The starting design is a 113-residue nanobody set against a helical surface of its target, the flagellar protein FliJ. Every structure and binding effect described here comes from a computational model's assessment of the interface, not from measurement.

Target sequence: MNARSTRLQPLQQLASLREDEALRSLAGSERQAAEQAARLRELQRYIEDYSNAMPAQATPALLGNRHAFLARLREAEAYQRRAVEQAQASSEVERARYLLKRRDSGTLEQLAASYRAQERAQAERRSQKELDEIALRRAPTPL

Starting design: QVQLVESGGGLVQPGRSLRLSCAASGYTSSFFVSAWYRQAPGKQRELVASILDVGLTNYADSVKGRFTISRDNGKNTVYLQMNSLKPEDTAVYYCNVGAGRYWGQGTQVTVSS

Structure prediction before any mutation:
């Protein structure tokens, strides 16, 4: 006695679970991308402040040390820029996965709604047929 | 909502050591840049040491070789080990994280005979 729409329920539940998992994964990747971007902004601010704070008058050893440190800072910045790009790319992949899972859930919901509509229409037709049979037994014969 | 708590300051004799700690609370991710600044009476605040998440460190010339900055990302804490202290190191020491975004209230270090 299992209607077609009822037999879809385990599939709808599974699709909904997978959609929720993908949404959580997407949210996590978006947080990671935001964190990497914030870290890049901190580094860029530090480099700017360091570059602006040094006086023009300094010993050759101090100038050499400063130049070497700035070079290392710019290497760290380049690395962090790539980390931001990778995190953003990962977030785009996760978004695409989420949208596919949402489409799967939507397709099953549409199918289930179609089956429920068919089942209601069949039930209505059976009810009307039964009422018509009762009316025919009571209706006078035409003359 | 981020709060920084410095500790470890005090009065010490020249040549002695102190270790400053700065614990961050109310923050859910690590900072990329952490630093210690100091300000002596009548002077501008100056950078003492900084450390980046990738391990890069920088020190003021006046403290290089004597001070060591380090961090414990698991405890969200940054340290300043100050060895061979001199009277000219006397100052209020401030913790800074987030490249100038958050500051502690400062801890006094006094080096005197």
């Amino acid at each position: 006695m299992n209607a077609r729409s009822t037999r879809l329920q385990p599939l709808q539940q599974l699709a909904s679970l997978r959609e929720d998992e993908a949404l959580r994964s997407l949210a996590g990747s978006e947080r990671q991308a935001a964190e990497q971007a914030a870290r890049l902004r901190e580094l860029q601010r530090y480099i700017e402040d360091y570059s602006n704070a040094m006086p023009a008058q300094a010993t050759p050893a101090l100038l050499g040390n400063r130049h070497a440190f700035l070079a290392r800072l710019r290497e760290a910045e380049a690395y962090q820029r790539r980390a931001v790009e990778q995190a953003q790319a990962s977030s785009e992949v996760e978004r695409a996965r989420y949208l596919l899972k949402r489409r799967d859930s939507g397709t099953l919901e549409q199918l289930a709604a179609s089956y429920r509509a068919q089942e209601r229409a069949q039930a209505e037709r059976r009810s009307q047929k039964e009422l018509d049979e009762i009316a025919l037994r009571r209706a006078p014969t035409p003359l | 909502q981020v709060q920084l708590v410095e500790s470890g300051g005090g009065l010490v004799q020249p040549g002695r050591s102190l270790r400053l700690s700065c614990a961050a609370s109310g923050y859910t991710s690590s900072f990329f840049v952490s630093a210690w600044y100091r300000q002596a009476p009548g002077k501008q605040r100056e950078l003492v040491a900084s450390i980046l998440d990738v391990g890069l460190t920088n020190y003021a010339d006046s403290v290089k070789g004597r001070f060591t900055i380090s961090r414990d990302n698991g405890k969200n804490t940054v340290y300043l080990q100050m060895n061979s202290l001199k009277p000219e190191d006397t100052a209020v020491y401030y913790c800074n994280v987030g490249a100038g975004r958050y500051w502690g209230q400062g801890t006094q270090v006094t080096v005197s005979s």

Numbering is sequential along each chain, with no antibody scheme, and residues are the binder's unless marked as the target's. In the CDR1 loop, Ser29 touches target Glu35, while Phe32 lies across target Arg39, Glu42, Leu43 and Gln80. The backbones of Phe32 and Val33 both hydrogen-bond to target Glu42. Val33 joins Ser50 and Leu52 of CDR2 around target Tyr46. Further along CDR2, Asp53 forms a salt bridge with target Arg39, Leu56 rests on target Arg72 and Leu73, and Asn58 meets target Phe69. From CDR3, Ala99 contacts target Glu42 and Arg45.

Does the Asp53Ser variant show enhanced predicted affinity over the starting design?

Prediction: No, comparable. Serine gives up the salt bridge to target Arg39 and finds no lasting partner, while Leu52 picks up target Leu73. The charge pair seems either dispensable here or offset by the new contact. The starting design remains the running best.

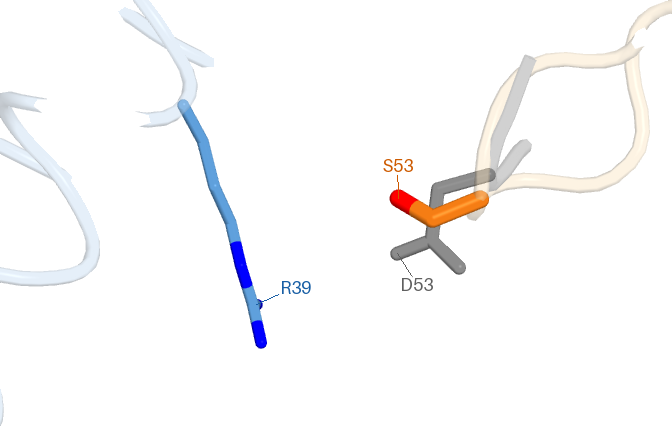
Asp53Ser beside target Arg39, with the old side chain in gray, the new one in orange and the target in blue. The close-ups each come from a single predicted structure, whose polar contacts are dashed; the text follows the consensus of the predictions, so the two can differ.

Is the Ser30Asp variant modelled as a weaker or stronger partner for the target?

Prediction: Apparently neither. This CDR1 position only grazes target Arg39 with either side chain. Aspartate could in principle pair with arginine, but no salt bridge forms, and the mutation is not kept.

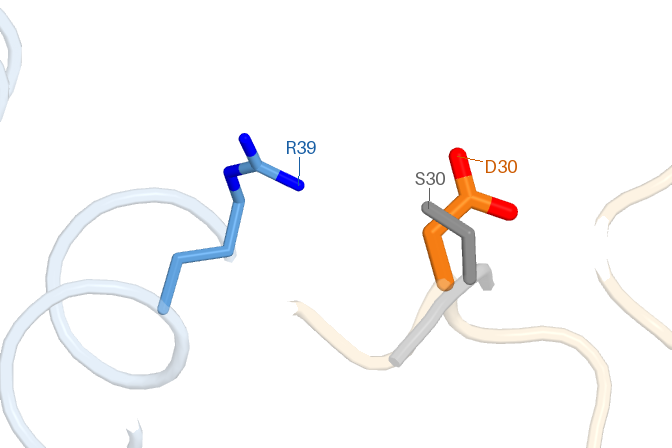
Ser30Asp, shown with target Arg39.

Does predicted binding survive Phe32Thr and Leu56Ile intact?

Prediction: Yes, and it improves. Thr32 keeps the packing and backbone hydrogen bond with target Glu42 but sheds the ring's other contacts. Ile56 stays on target Arg72 and trades target Leu73 for Phe69. Leu52 shifts from target Tyr46 to Leu73, and Ala99 gains target Tyr46. Less bulk at 32 or a differently branched chain at 56 may seat the loops better, though their effects cannot be separated. Both mutations enter the running best.

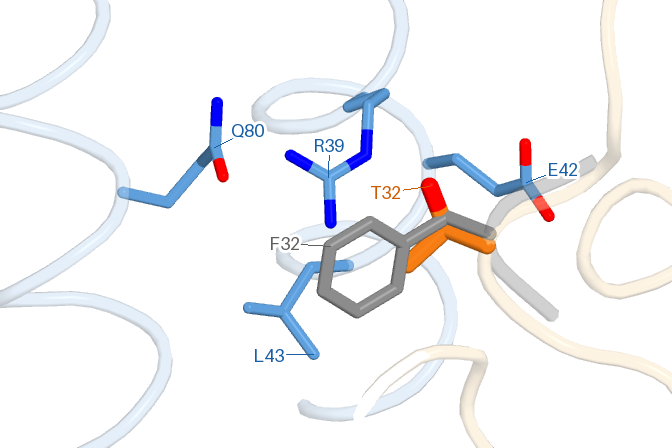
Phe32Thr among target Arg39, Glu42, Leu43 and Gln80.

What happens to computed affinity when Val33Thr is introduced into the binder?

Prediction: Affinity falls. Threonine, like valine, rests on target Tyr46, but it bonds to target Glu42 through its side chain where valine uses its backbone. Thr32 gains a hydrogen bond to that glutamate, and Ala99 stops packing against it. Since valine and threonine are similar in shape, the site probably prefers a nonpolar group. Val33 stays.

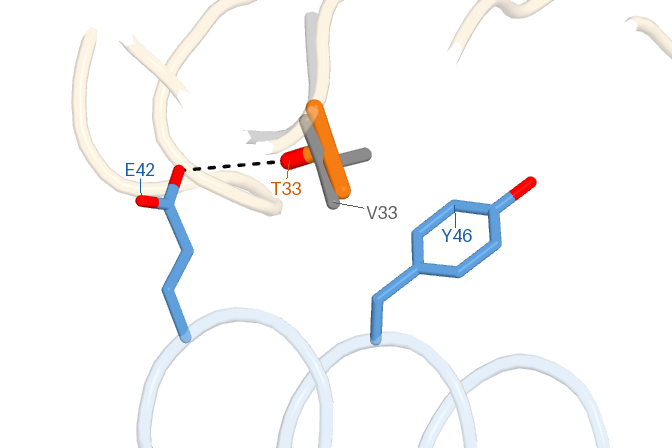
Val33Thr with target Glu42 and Tyr46.

Do Thr32Ile and Val33Ala disrupt the binder's modelled association with the target?

Prediction: Yes, severely. Ile32 extends beyond target Glu42 to target Arg39 and Leu43. Ala33 still touches target Tyr46 but lacks the backbone hydrogen bond to target Glu42, and Ala99 also loses its packing there. Enlarging one residue while shrinking its neighbour may unsettle the loop. Neither mutation is kept.

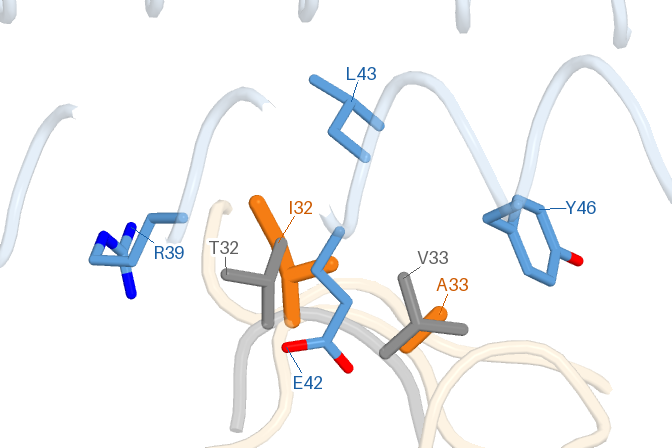
Thr32Ile and Val33Ala facing target Arg39, Glu42, Leu43 and Tyr46.

What are Ser29Ile and Asn58Ser together expected to do to binding?

Prediction: They impair it greatly. In the running best, Ser29 only brushes target Glu35, and Asn58 lies against target Phe69. The variant cannot be placed reliably on the target, so there are no new contacts to explain the loss or assign it to one mutation. The pair is dropped.

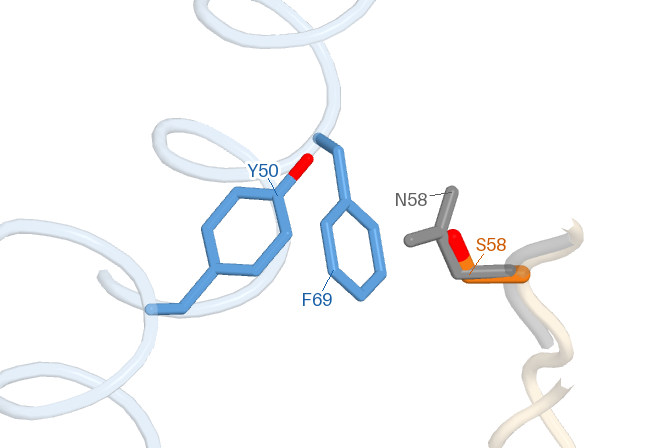
Asn58Ser near target Tyr50 and Phe69, with the variant laid onto the earlier design's pose.

Does the design with Val33Ala and Asn58Lys show enhanced predicted affinity over the running best?

Prediction: No, sharply diminished. Both original residues lean on aromatic rings, Val33 on target Tyr46 and Asn58 on target Phe69. Trimming one and making the other long and charged could disturb both patches, but how this variant sits is too uncertain to tell. The running best is unchanged.

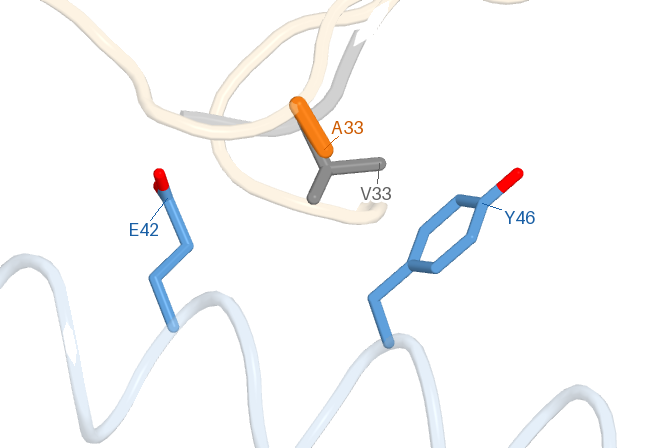
Val33Ala, shown with target Glu42 and Tyr46.

Is the design with Val33Arg and Thr57Met modelled as a weaker or stronger partner?

Prediction: Weaker, it appears. The nanobody adopts a different pose. Arg33 still touches target Tyr46 and forms a salt bridge with target Asp49, but it lacks the backbone bond to target Glu42 and presses against the positive charge of target Arg45. Met57 loses threonine's faint contact with target Phe69. Repulsion and repositioning may outweigh the new salt bridge, and both mutations are set aside.

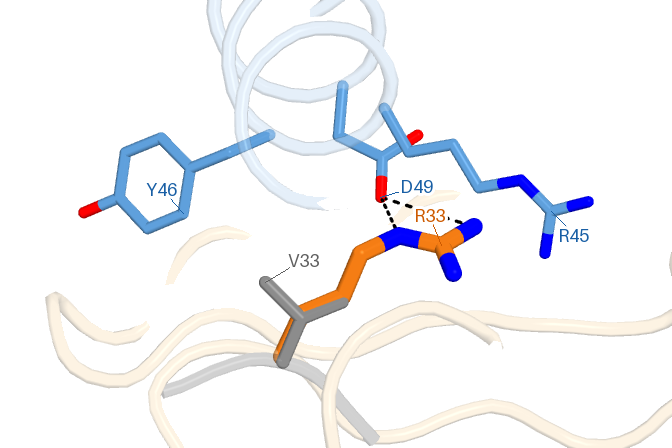
Val33Arg among target Arg45, Tyr46 and Asp49, with the old binder laid onto the new pose.

Does computed binding survive Phe31Tyr and Asp53Ser intact?

Prediction: No, it weakens. In CDR1, Tyr31 settles against target Glu42, which phenylalanine hardly reaches. Ser53 again forfeits the salt bridge to target Arg39, and Ala99 loses its packing on target Glu42 and Arg45. Asp53Ser alone is neutral in the starting design, which casts suspicion on the tyrosine, although the background has since changed. Neither is retained.

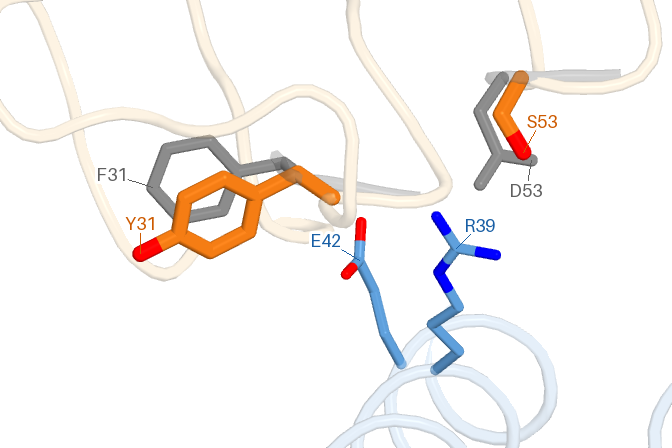
Phe31Tyr and Asp53Ser with target Arg39 and Glu42.

What happens to predicted affinity when Asn58Ile is introduced?

Prediction: Affinity falls steeply. Isoleucine meets target Phe69 as asparagine does, but Ile56 loses its contact with that ring. Other contacts appear, including Val54 on target Tyr79 and a bond from the Thr57 backbone to target Arg72, so the contacts do not readily explain so large a drop. A branched, nonpolar side chain may fit poorly here, even beside an aromatic ring. Asn58 stays.

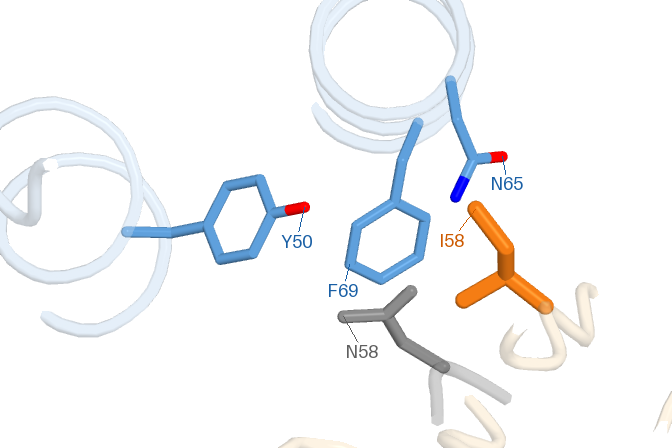
Asn58Ile among target Tyr50, Asn65 and Phe69.

Do Thr57Met and Ala99Tyr disrupt the modelled association?

Prediction: Yes, association suffers. Position 57 remains at the fringe of target Phe69. Tyr99 keeps alanine's contacts with target Glu42, Arg45 and Tyr46 and adds a hydrogen bond to target Asp49, while Ser30 and Thr32 gain hydrogen bonds to target Arg39. These gains leave the decline unexplained, a reminder that more contacts need not make a better design. Both mutations are discarded.

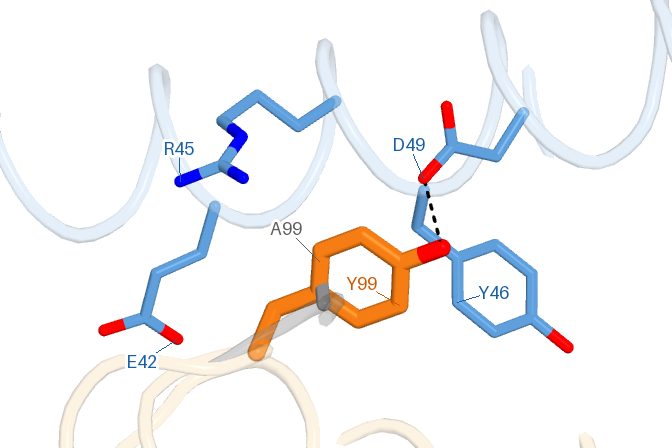
Ala99Tyr facing target Glu42, Arg45, Tyr46 and Asp49.

What are Ser29Gly and Thr32Val expected to do to binding?

Prediction: They enhance it. Gly29 gives up a marginal touch on target Glu35. Val32 preserves the packing and backbone bond with target Glu42 and adds contact with target Arg39. Replacing a hydroxyl with a methyl may suit the hydrocarbon stems of these charged residues, and glycine may let the loop relax, but neither mutation is tested alone. This design becomes the running best.

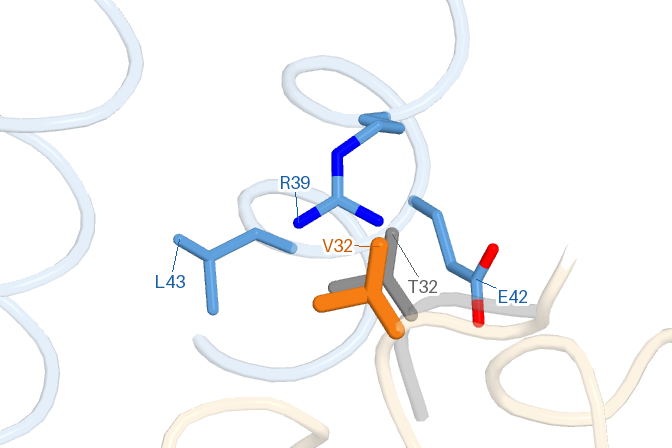
Thr32Val beside target Arg39, Glu42 and Leu43.

Does Val33Ala on its own give enhanced predicted affinity over the running best?

Prediction: No, diminished. Alanine retains both the backbone bond to target Glu42 and contact with target Tyr46, while Val32 now reaches target Leu43 and Leu52 returns to target Tyr46. The likely cost is that a lone methyl covers less of the tyrosine ring than valine does. Val33 is kept.

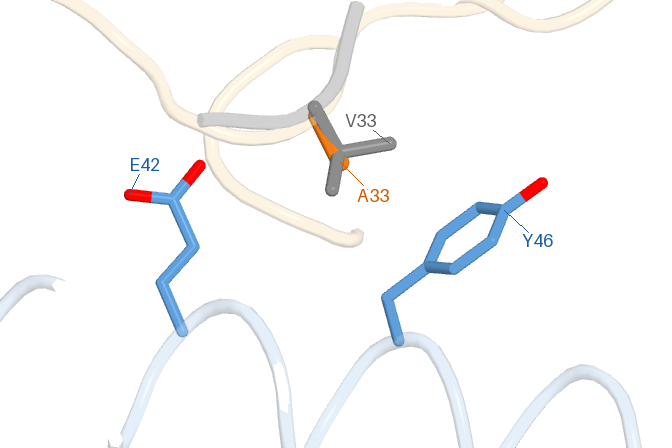
Val33Ala next to target Glu42 and Tyr46.

Is the Ser50Pro variant modelled as a weaker or stronger partner for the target?

Prediction: Stronger, it appears. Serine touches and hydrogen-bonds to target Tyr46, whereas proline lies against target Phe69. Ala99 loses its packing on target Arg45, but CDR2 gains hydrogen bonds from Asn58 to target Arg72 and from the Tyr59 backbone to target Asn65. Proline's rigid, nonpolar ring may both suit the phenylalanine and position the loop for these bonds. Pro50 joins the running best.

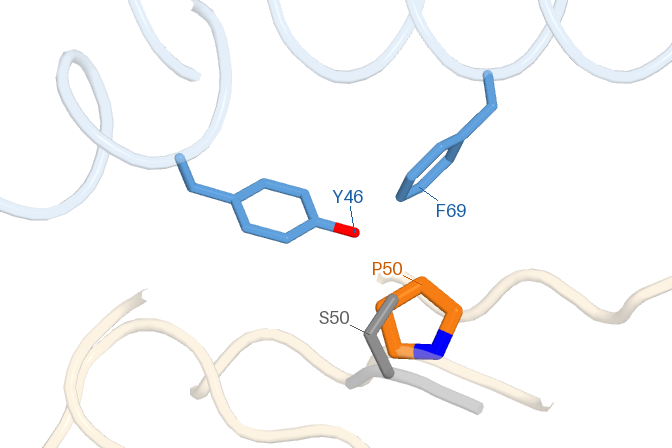
Ser50Pro with target Tyr46 and Phe69.

Does predicted binding survive Val32Phe and Tyr59Arg intact?

Prediction: No, it weakens. Phe32 keeps valine's contacts and adds target Leu43. Arg59 loses the backbone bond to target Asn65 and scarcely reaches that residue, and the bond from Asn58 to target Arg72 also disappears. Bulk in CDR1, a loosened CDR2 or both could be responsible. The running best stands.

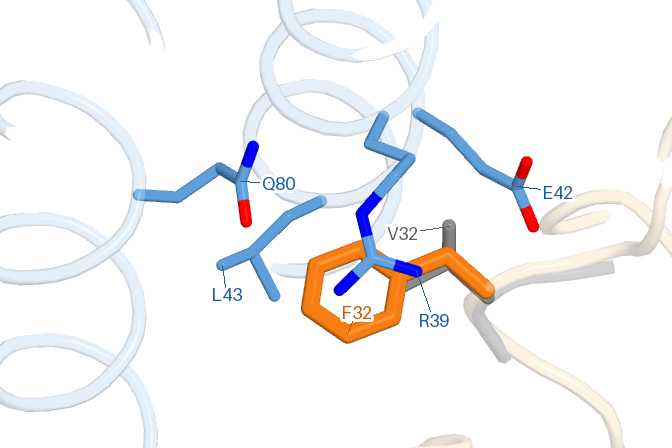
Val32Phe among target Arg39, Glu42, Leu43 and Gln80.

What happens to computed affinity when Val32Ile is introduced?

Prediction: Affinity falls. Isoleucine holds on to target Arg39 and Glu42 and extends to target Leu43. Across the interface, Asn58 switches its hydrogen bond from target Arg72 to target Asn65, and Tyr59 loses its backbone bond. Even one extra carbon at 32 may shift the binder enough to disturb CDR2. Val32 stays.

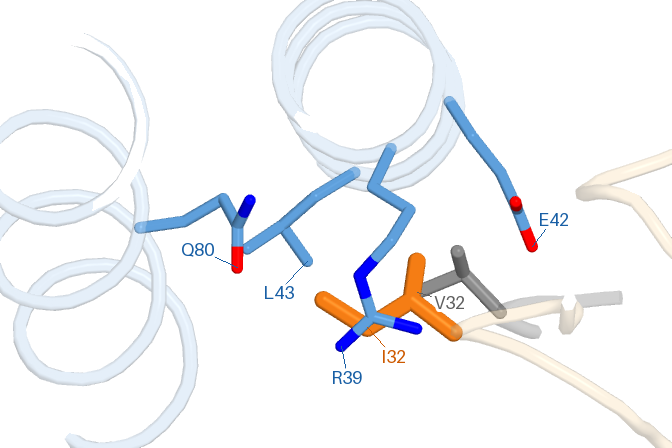
Val32Ile facing target Arg39, Glu42, Leu43 and Gln80.

Do Pro50Ser and Asp53Gly disrupt the binder's modelled association with the target?

Prediction: Yes, association is weakened. Ser50 still touches target Phe69, but Gly53 cannot form the salt bridge to target Arg39, which instead gains a hydrogen bond with Ser30. Thr57 and Asn58 lose their bonds to target Arg72, and framework Leu47 leaves target Tyr50. This fits the idea that proline organizes CDR2, though the glycine may contribute to the loss. Neither mutation is adopted.

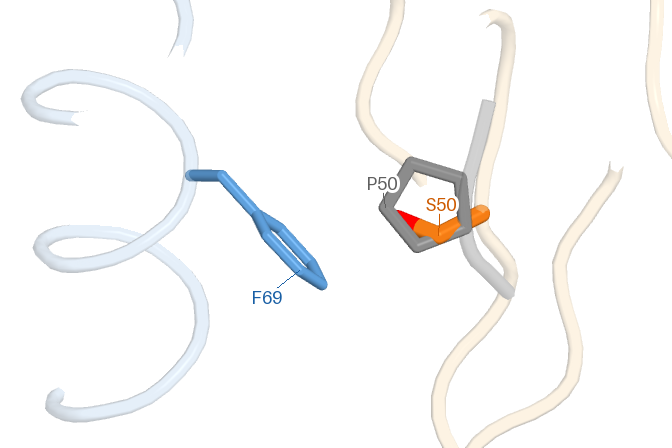
Pro50Ser beside target Phe69, with the old binder laid onto the new pose.

The best design overall carries Ser29Gly, Phe32Val, Ser50Pro and Leu56Ile. It is predicted to bind far better than the starting design, and its interface is modelled with confidence.

Final design: QVQLVESGGGLVQPGRSLRLSCAASGYTGSFVVSAWYRQAPGKQRELVAPILDVGITNYADSVKGRFTISRDNGKNTVYLQMNSLKPEDTAVYYCNVGAGRYWGQGTQVTVSS

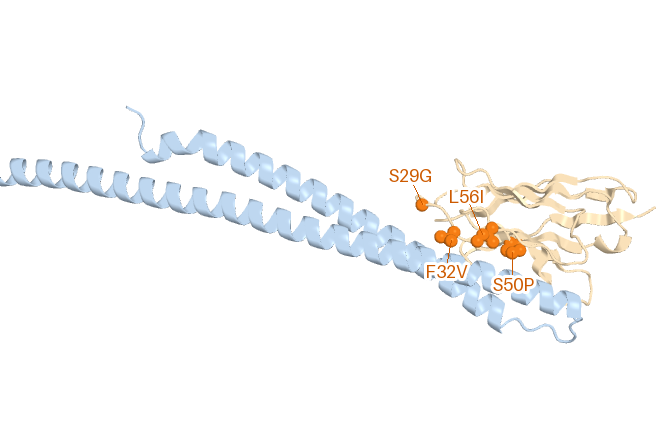
The whole final complex, with the target in pale blue, the binder in pale orange and the side chains that differ from the start as orange spheres.

Against this target, the predictions favor a binder that covers two patches. On the first, around target Arg39, Glu42 and Tyr46, the backbones of positions 32 and 33 bond to the glutamate, and both positions do best with compact, nonpolar valine. Isoleucine at 32 is worse, as are alanine and threonine at 33. Small Ala99 completes this patch, with a backbone bond to target Arg45. Asp53 supplies a salt bridge to target Arg39, although no single mutation shows it to be necessary.

On the second patch, around target Asn65, Phe69, Arg72 and Leu73, the predictions favor nonpolar packing bordered by hydrogen bonds. Rigid Pro50 and aliphatic Leu52 and Ile56 provide the packing, with Leu47 on target Tyr50, while Asn58 and the backbones of Thr57 and Tyr59 provide the bonds. Position 58 is best left as asparagine, since every design that replaces it fares far worse.

The changes to avoid, by these predictions, are extra bulk at 32, a smaller, polar or charged residue at 33, and the loss of Asn58. Larger side chains that add contacts deserve caution too, because the favored design relies on modest ones that seem to let both patches fit at once.